Designing a nanobody against a DUF2789 domain-containing protein

The target is a DUF2789 domain-containing protein, or possibly one domain of it: MEQPVHPFSELFAQLGLPSDEASIRRFIAEHSPLPGDVRLEEAPFWTPAQAQLLREERIDDADWIVTIDQLNIALHTEAEDTGVSAG

The starting nanobody, numbered sequentially along its chain, is: QVKLEESGGGLVQAGGSLRLSCAASERLSNKSLMAWFRQAPGAEREFVAVINLRDGRTYYADSVKGRFTISRDNAKVTVYLQMNNLKREDTAVYFCAVFKLILTTDSLEQYYYWGQGTQVTVSS

All structures and binding outcomes below come from computation, and none has been measured.

The first trial, L101I in the binder's CDR3, is predicted to be neutral. Leu101 rests against target Phe8 and Ala74, while isoleucine keeps Phe8 and trades Ala74 for Gln70. The two side chains are equally large and similarly hydrophobic, which probably makes them interchangeable here. The starting design remains the current lead.

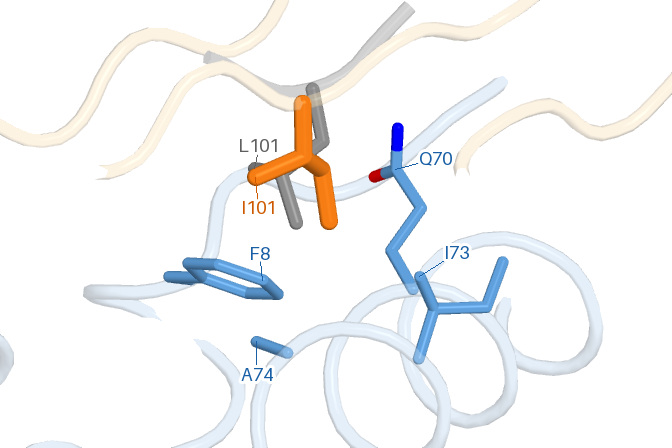
L101I is shown with target Phe8, Gln70, Ile73 and Ala74, with the old side chain gray, the new one orange and target residues blue. Here and below, any dashes link polar atoms that lie close in one sampled model; some don't hold up in repeat predictions, and the text doesn't count them.

Y112Q, also in CDR3, is expected to enhance affinity. The tyrosine lies against Gln3 and Val5 near the target's N-terminus. Glutamine gives up that packing and forms a hydrogen bond with Gln3, while binder Tyr59 loses its packing on target Asp69. A flexible amide may suit this polar neighbor better than a ring does. The variant becomes the current lead.

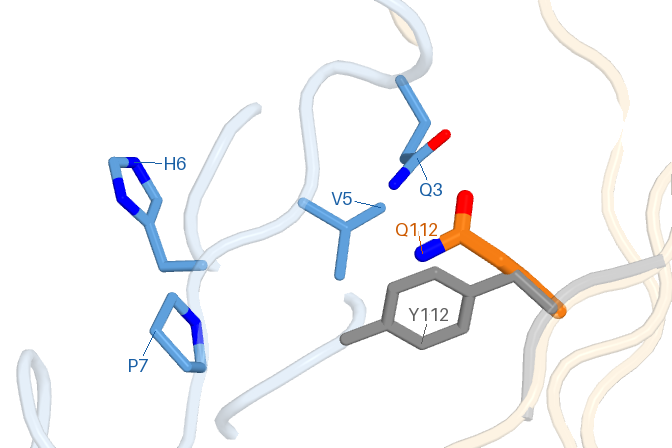
Y112Q is shown with target Gln3, Val5, His6 and Pro7.

For L33E/K100L, no real change in affinity is predicted. In CDR1, Leu33 sits on Val66, Asp69 and Ile73 of a target helix. Glutamate keeps the last two contacts but puts its negative charge near Asp69, a normally unfavorable arrangement that seems tolerated. In CDR3, residue 100 only grazes target Gln70 as either lysine or leucine. Neither swap is kept.

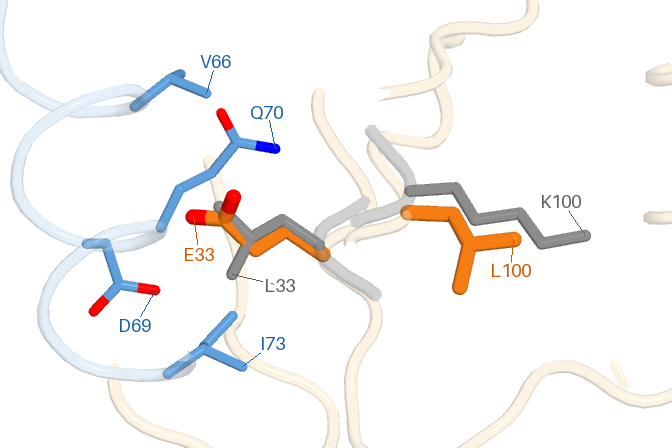
L33E/K100L is shown with target Val66, Asp69, Gln70 and Ile73.

L33K is predicted to be strongly deleterious. Lysine might seem a natural partner for target Asp69, but the variant cannot be placed reliably on the target, leaving no contacts to explain the result. Since the pair containing glutamate is tolerated, matching nearby charges is evidently a poor guide here. The current lead keeps Leu33.

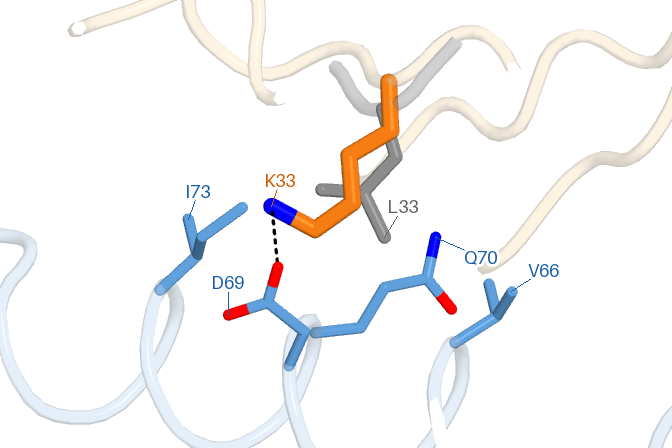
L33K is shown with target Val66, Asp69, Gln70 and Ile73.

The CDR3 swap S107I is expected to leave affinity about the same. Serine brushes target Glu21 and Arg25, and isoleucine brushes only Arg25, although binder Leu103 picks up target Ala74. The added hydrophobic bulk apparently finds little surface to cover, and it is not adopted.

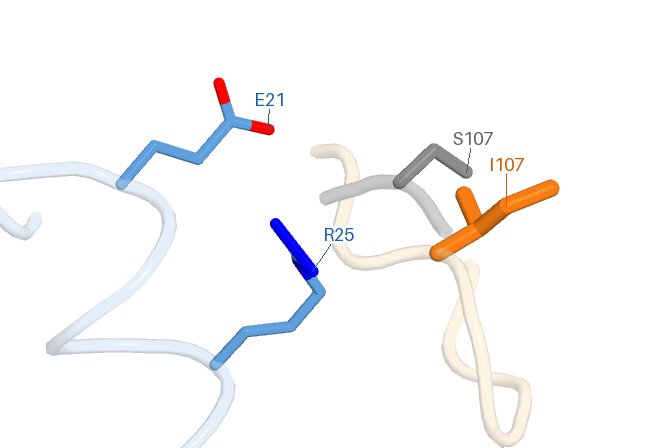
S107I is shown with target Glu21 and Arg25.

Next comes K31G/L101W, which is expected to reduce affinity. In the current lead, CDR1's Lys31 lies on target Ile73 and Thr77 and forms a salt bridge with Glu80, almost all of which glycine forfeits. Tryptophan at 101 reaches target Ile73, Ala74 and Thr82 but leaves Phe8. Either loss could matter, and both swaps are dropped.

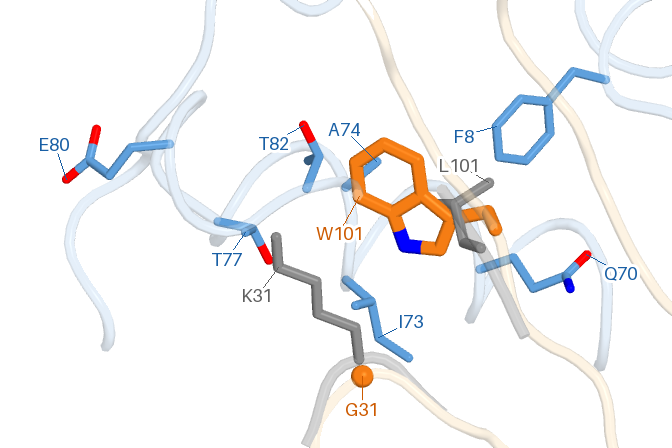
K31G/L101W is shown with target Phe8, Gln70, Ile73, Ala74, Thr77, Glu80 and Thr82.

L103F in CDR3 is predicted to be neutral. Phenylalanine preserves leucine's contacts with target Arg25 and Ile28 and extends to Ala29 and Thr82, while binder Leu108 loses its packing on target Glu21. There seems to be room for a larger hydrophobic group but no net reward for it, so Leu103 stays.

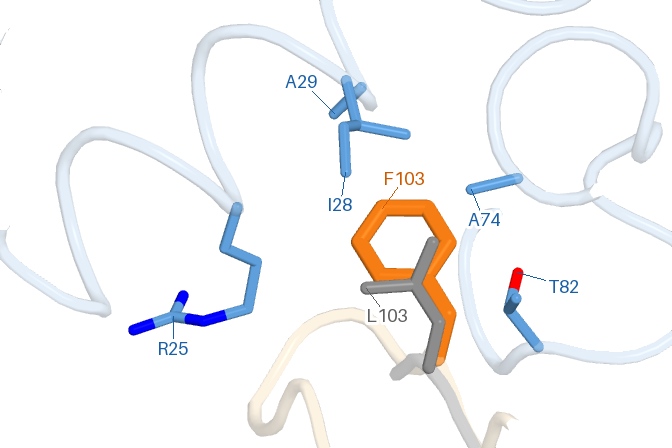
L103F is shown with target Arg25, Ile28, Ala29, Ala74 and Thr82.

The prediction for L103V/L108T is deleterious. In CDR3, Leu108 covers target Phe8, Glu21, Ile24 and Arg25 and has a backbone hydrogen bond to Glu21, whereas threonine touches only Ile28. Valine at 103 leaves target Arg25 and Ile28 for Ala79 and a main-chain hydrogen bond with Glu80. Shortening both leucines plausibly leaves this largely hydrophobic patch poorly covered, and the current lead stands.

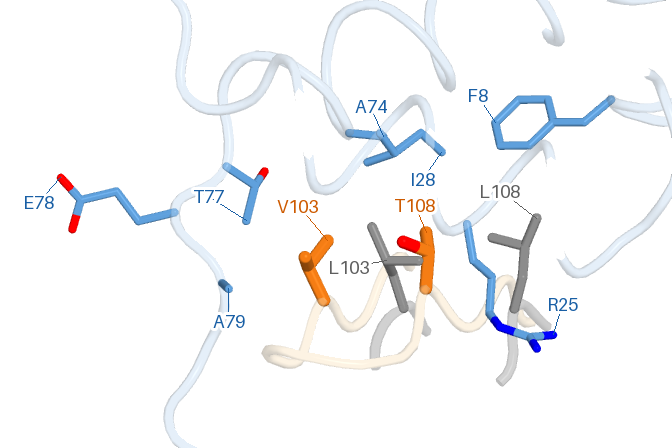
L103V/L108T is shown with target Phe8, Arg25, Ile28, Ala74, Thr77, Glu78 and Ala79.

S107T/L108S is expected to reduce affinity. Residue 107 stays at the margin, just touching target Arg25. Serine at 108 loses Phe8 and only skims the target's Ile24, Arg25 and Ile28. Both variants with a small hydroxyl side chain at 108 give up Phe8, a likely cost, though neither tests that swap alone. The pair is set aside.

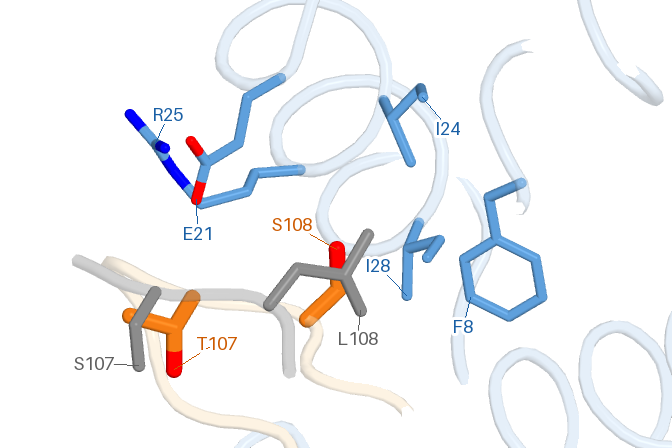
S107T/L108S is shown with target Phe8, Glu21, Ile24, Arg25 and Ile28.

With R57H/D106R, the predicted effect is neutral. CDR2's Arg57 sits near the like charges of target Arg39 and Arg58, and histidine makes no lasting contact. In CDR3, residue 106 hardly reaches target Glu21 and Arg25 with either charge. These charges may be too exposed to solvent to count for much, and neither swap is retained.

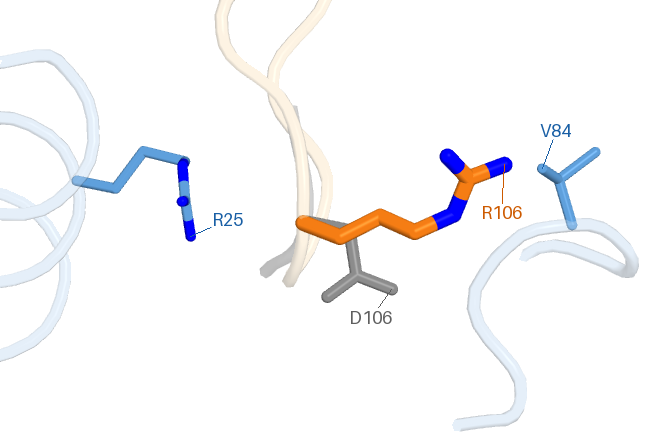
D106R is shown with target Arg25 and Val84.

L108Q is expected to make little difference to affinity. Glutamine still covers target Phe8, Ile24 and Arg25, adds Ile28, and hydrogen-bonds to the backbone of Glu21 and Arg25. Nearby, binder Thr105 loses its backbone hydrogen bond to Arg25. Polarity is thus tolerated at 108, perhaps because this side chain still reaches Phe8 and finds partners for its amide. The current lead is unchanged.

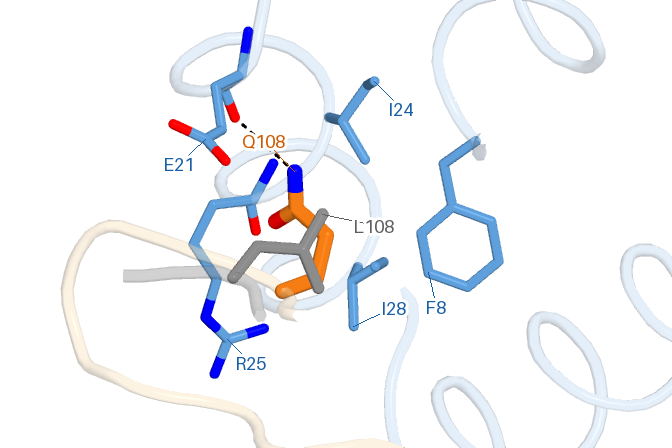
L108Q is shown with target Phe8, Glu21, Ile24, Arg25 and Ile28.

In CDR2, R54Y is predicted to be neutral. Arginine leans on target His76 at the end of a helix. Tyrosine keeps that contact, adds Thr77 and hydrogen-bonds to the His76 backbone. A bond at the edge of an interface may merely replace one with water, which could explain the lack of gain. Arg54 stays.

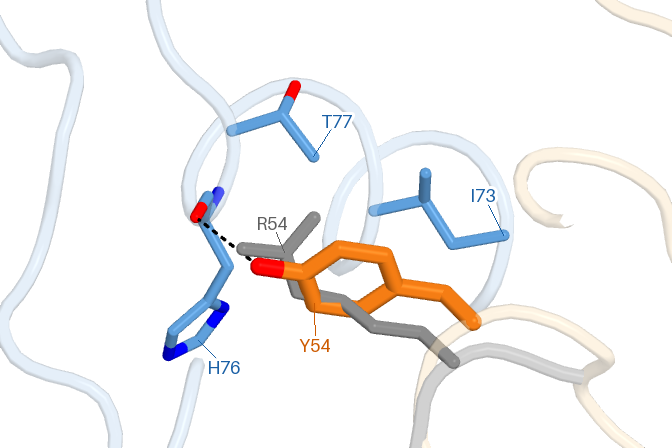
R54Y is shown with target Ile73, His76 and Thr77.

K31L/L33E is predicted to be beneficial. Leucine at 31 keeps target Thr77 but loses Ile73 and the Glu80 salt bridge, while Glu33 again lies on target Ile73 and the like-charged Asp69. In CDR3, Thr105 gains a main-chain hydrogen bond with target Glu80, and Leu108 trades its packing on Glu21 for Ile28. The local contacts do not explain the gain, which may come from this CDR3 adjustment. Neither swap is isolated, and both enter the current lead.

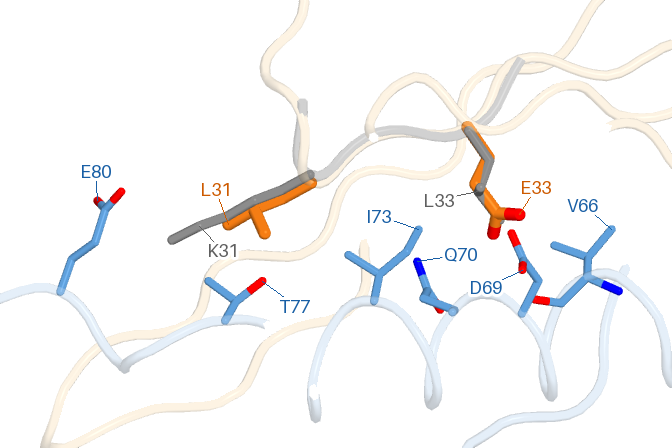
K31L/L33E is shown with target Val66, Asp69, Gln70, Ile73, Thr77 and Glu80.

The CDR3 pair T104Y/T105S is expected to reduce affinity sharply. Thr104 rests on target Glu80, and Thr105 bonds to its backbone. Tyrosine and serine lose both interactions and make only glancing contacts. The binder shifts on the target, and its Leu103 also lets go of Ala79 and Glu80. A bulky ring may disturb the fit against the target's C-terminal stretch, though the swaps are tested together. Both are discarded.

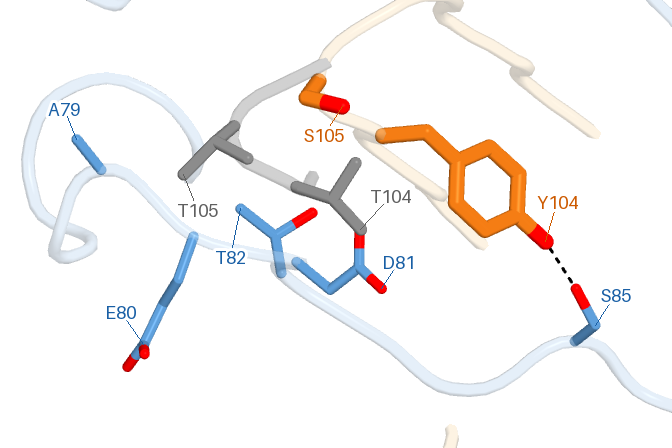
T104Y/T105S is shown with target Ala79, Glu80, Asp81, Thr82 and Ser85.

T105S/L108V is expected to enhance affinity. Ser105 again lacks the bond to target Glu80, but binder Thr104 now makes a backbone hydrogen bond to target Arg25. Val108 releases target Ile24 while holding Phe8, Arg25 and Ile28. The smaller side chains may let the loop settle against this helix, although the credit cannot be divided. Serine at 105 is evidently acceptable in this setting, which casts suspicion on the tyrosine in the previous trial. This pair joins the current lead.

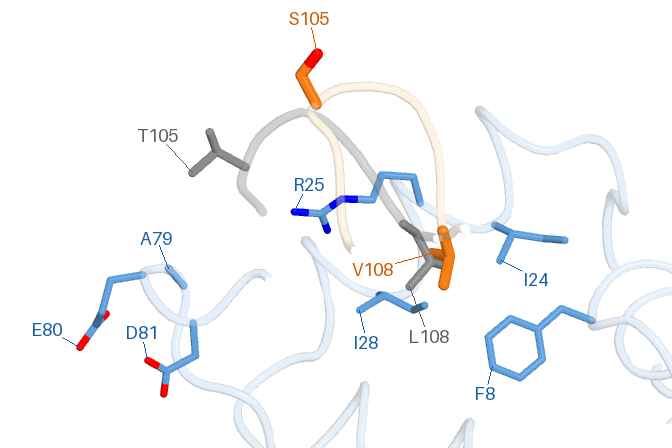
T105S/L108V is shown with target Phe8, Ile24, Arg25, Ile28, Ala79, Glu80 and Asp81.

For L31W/L103N, the prediction is strongly deleterious. Leu31 now touches target Thr77 and Thr82, while Leu103 touches Thr77 and shares a main-chain hydrogen bond with Thr82. Tryptophan only brushes target Ile73 and Thr77, asparagine has no stable contact, and binder Thr104 loses its bond to Arg25. The two leucines seem to hold the target's C-terminal stretch in a way these replacements do not, and both are retained.

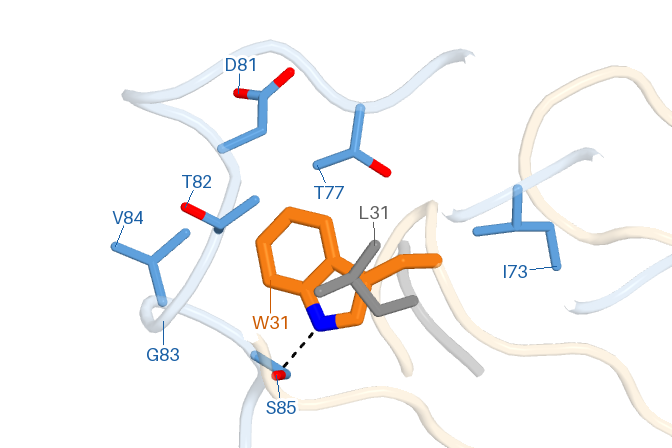
L31W is shown with target Ile73, Thr77, Asp81, Thr82, Gly83, Val84 and Ser85.

A large reduction in affinity is expected from R57L/I102A. In the current lead, Arg57 is near target Arg39, and CDR3's Ile102 rests on target Val84. The variant has no dependable bound position, so its contacts cannot be read. Histidine was tolerated at 57 in an earlier pair, which tentatively points to the loss of isoleucine's bulk, but leucine at 57 is not cleared. Neither swap is kept.

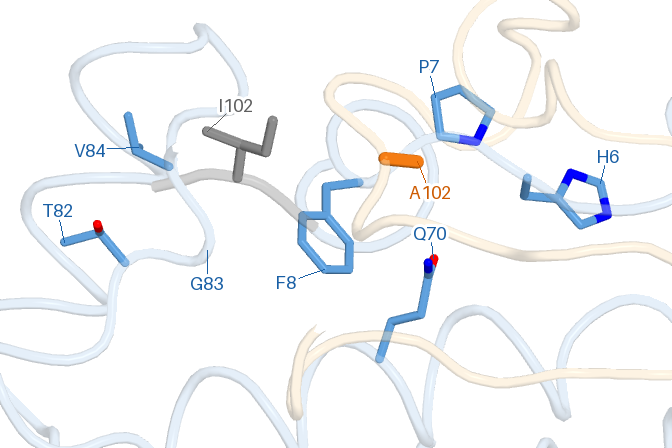
I102A, laid onto the earlier design's pose, is shown with target His6, Pro7, Phe8, Gln70, Thr82, Gly83 and Val84.

L101V is predicted to be deleterious. Valine touches target Phe8 and Gln70 just as leucine does, but binder Tyr59 loses a hydrogen bond to target Asp69, and Val108 loses contact with target Arg25. Given the earlier neutral isoleucine, valine may be a little too small to support the surrounding fit. Leu101 stays.

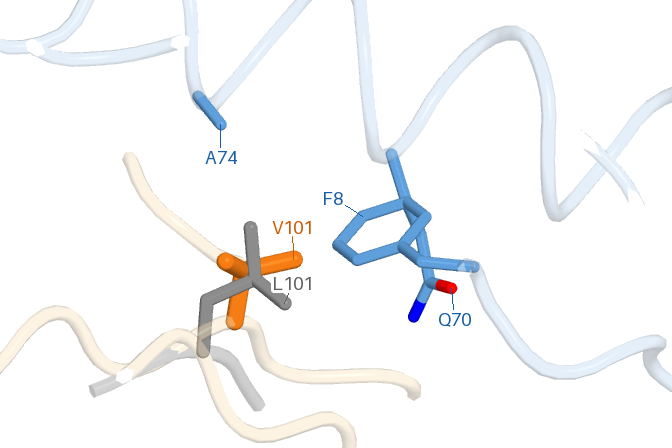
L101V is shown with target Phe8, Gln70 and Ala74.

The best design overall carries K31L/L33E/T105S/L108V/Y112Q. It is predicted to bind far better than the starting nanobody, with moderate confidence in the modelled interface.

Its sequence is: QVKLEESGGGLVQAGGSLRLSCAASERLSNLSEMAWFRQAPGAEREFVAVINLRDGRTYYADSVKGRFTISRDNAKVTVYLQMNNLKREDTAVYFCAVFKLILTSDSVEQYQYWGQGTQVTVSS

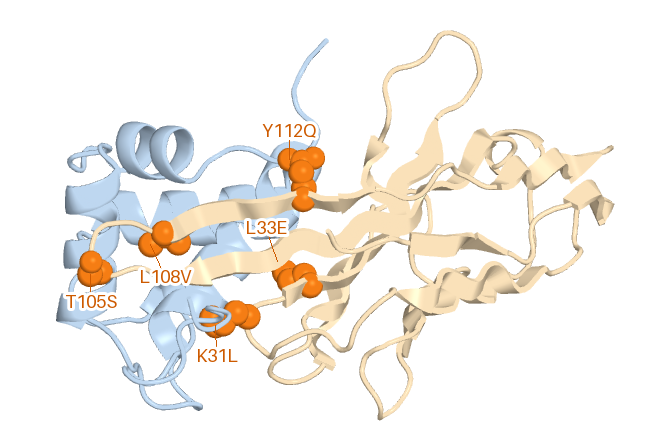
The whole final complex is shown with the target pale blue, the binder pale orange and the side chains that differ from the start as orange spheres.

The predictions favor a binder whose CDR3 covers target Phe8 and the helix bearing Arg25 and Ile28. Position 101 suits a leucine-sized hydrophobic side chain. Position 108 suits one that keeps contact with Phe8, such as leucine, glutamine or, alongside Ser105, valine. Leucine or phenylalanine serves at 103, and the best design retains Ile102 and Thr104. Near the target's N-terminus, glutamine is favored over tyrosine at binder position 112.

The target helix around Val66, Asp69 and Ile73 is met by binder Glu33, Asn52, Tyr59 and framework Phe47, with Glu33 favored in combination with Leu31. Binder Phe37 and Trp114 cover target Pro4, Phe99 covers Val5 and Val66, and Gln110 hydrogen-bonds to Gln70 and the Phe8 backbone. Of these, only positions 31 and 33 were varied, so the other roles rest on the model alone.

The predictions argue against lysine at binder position 33 and valine at 101. With less certainty, because the swaps came in pairs, they also disfavor glycine or tryptophan at 31, tryptophan at 101, alanine at 102, valine or asparagine at 103, tyrosine at 104, and serine or threonine at 108. The swaps tried at 54, 100, 106 and 107 bring no predicted gain.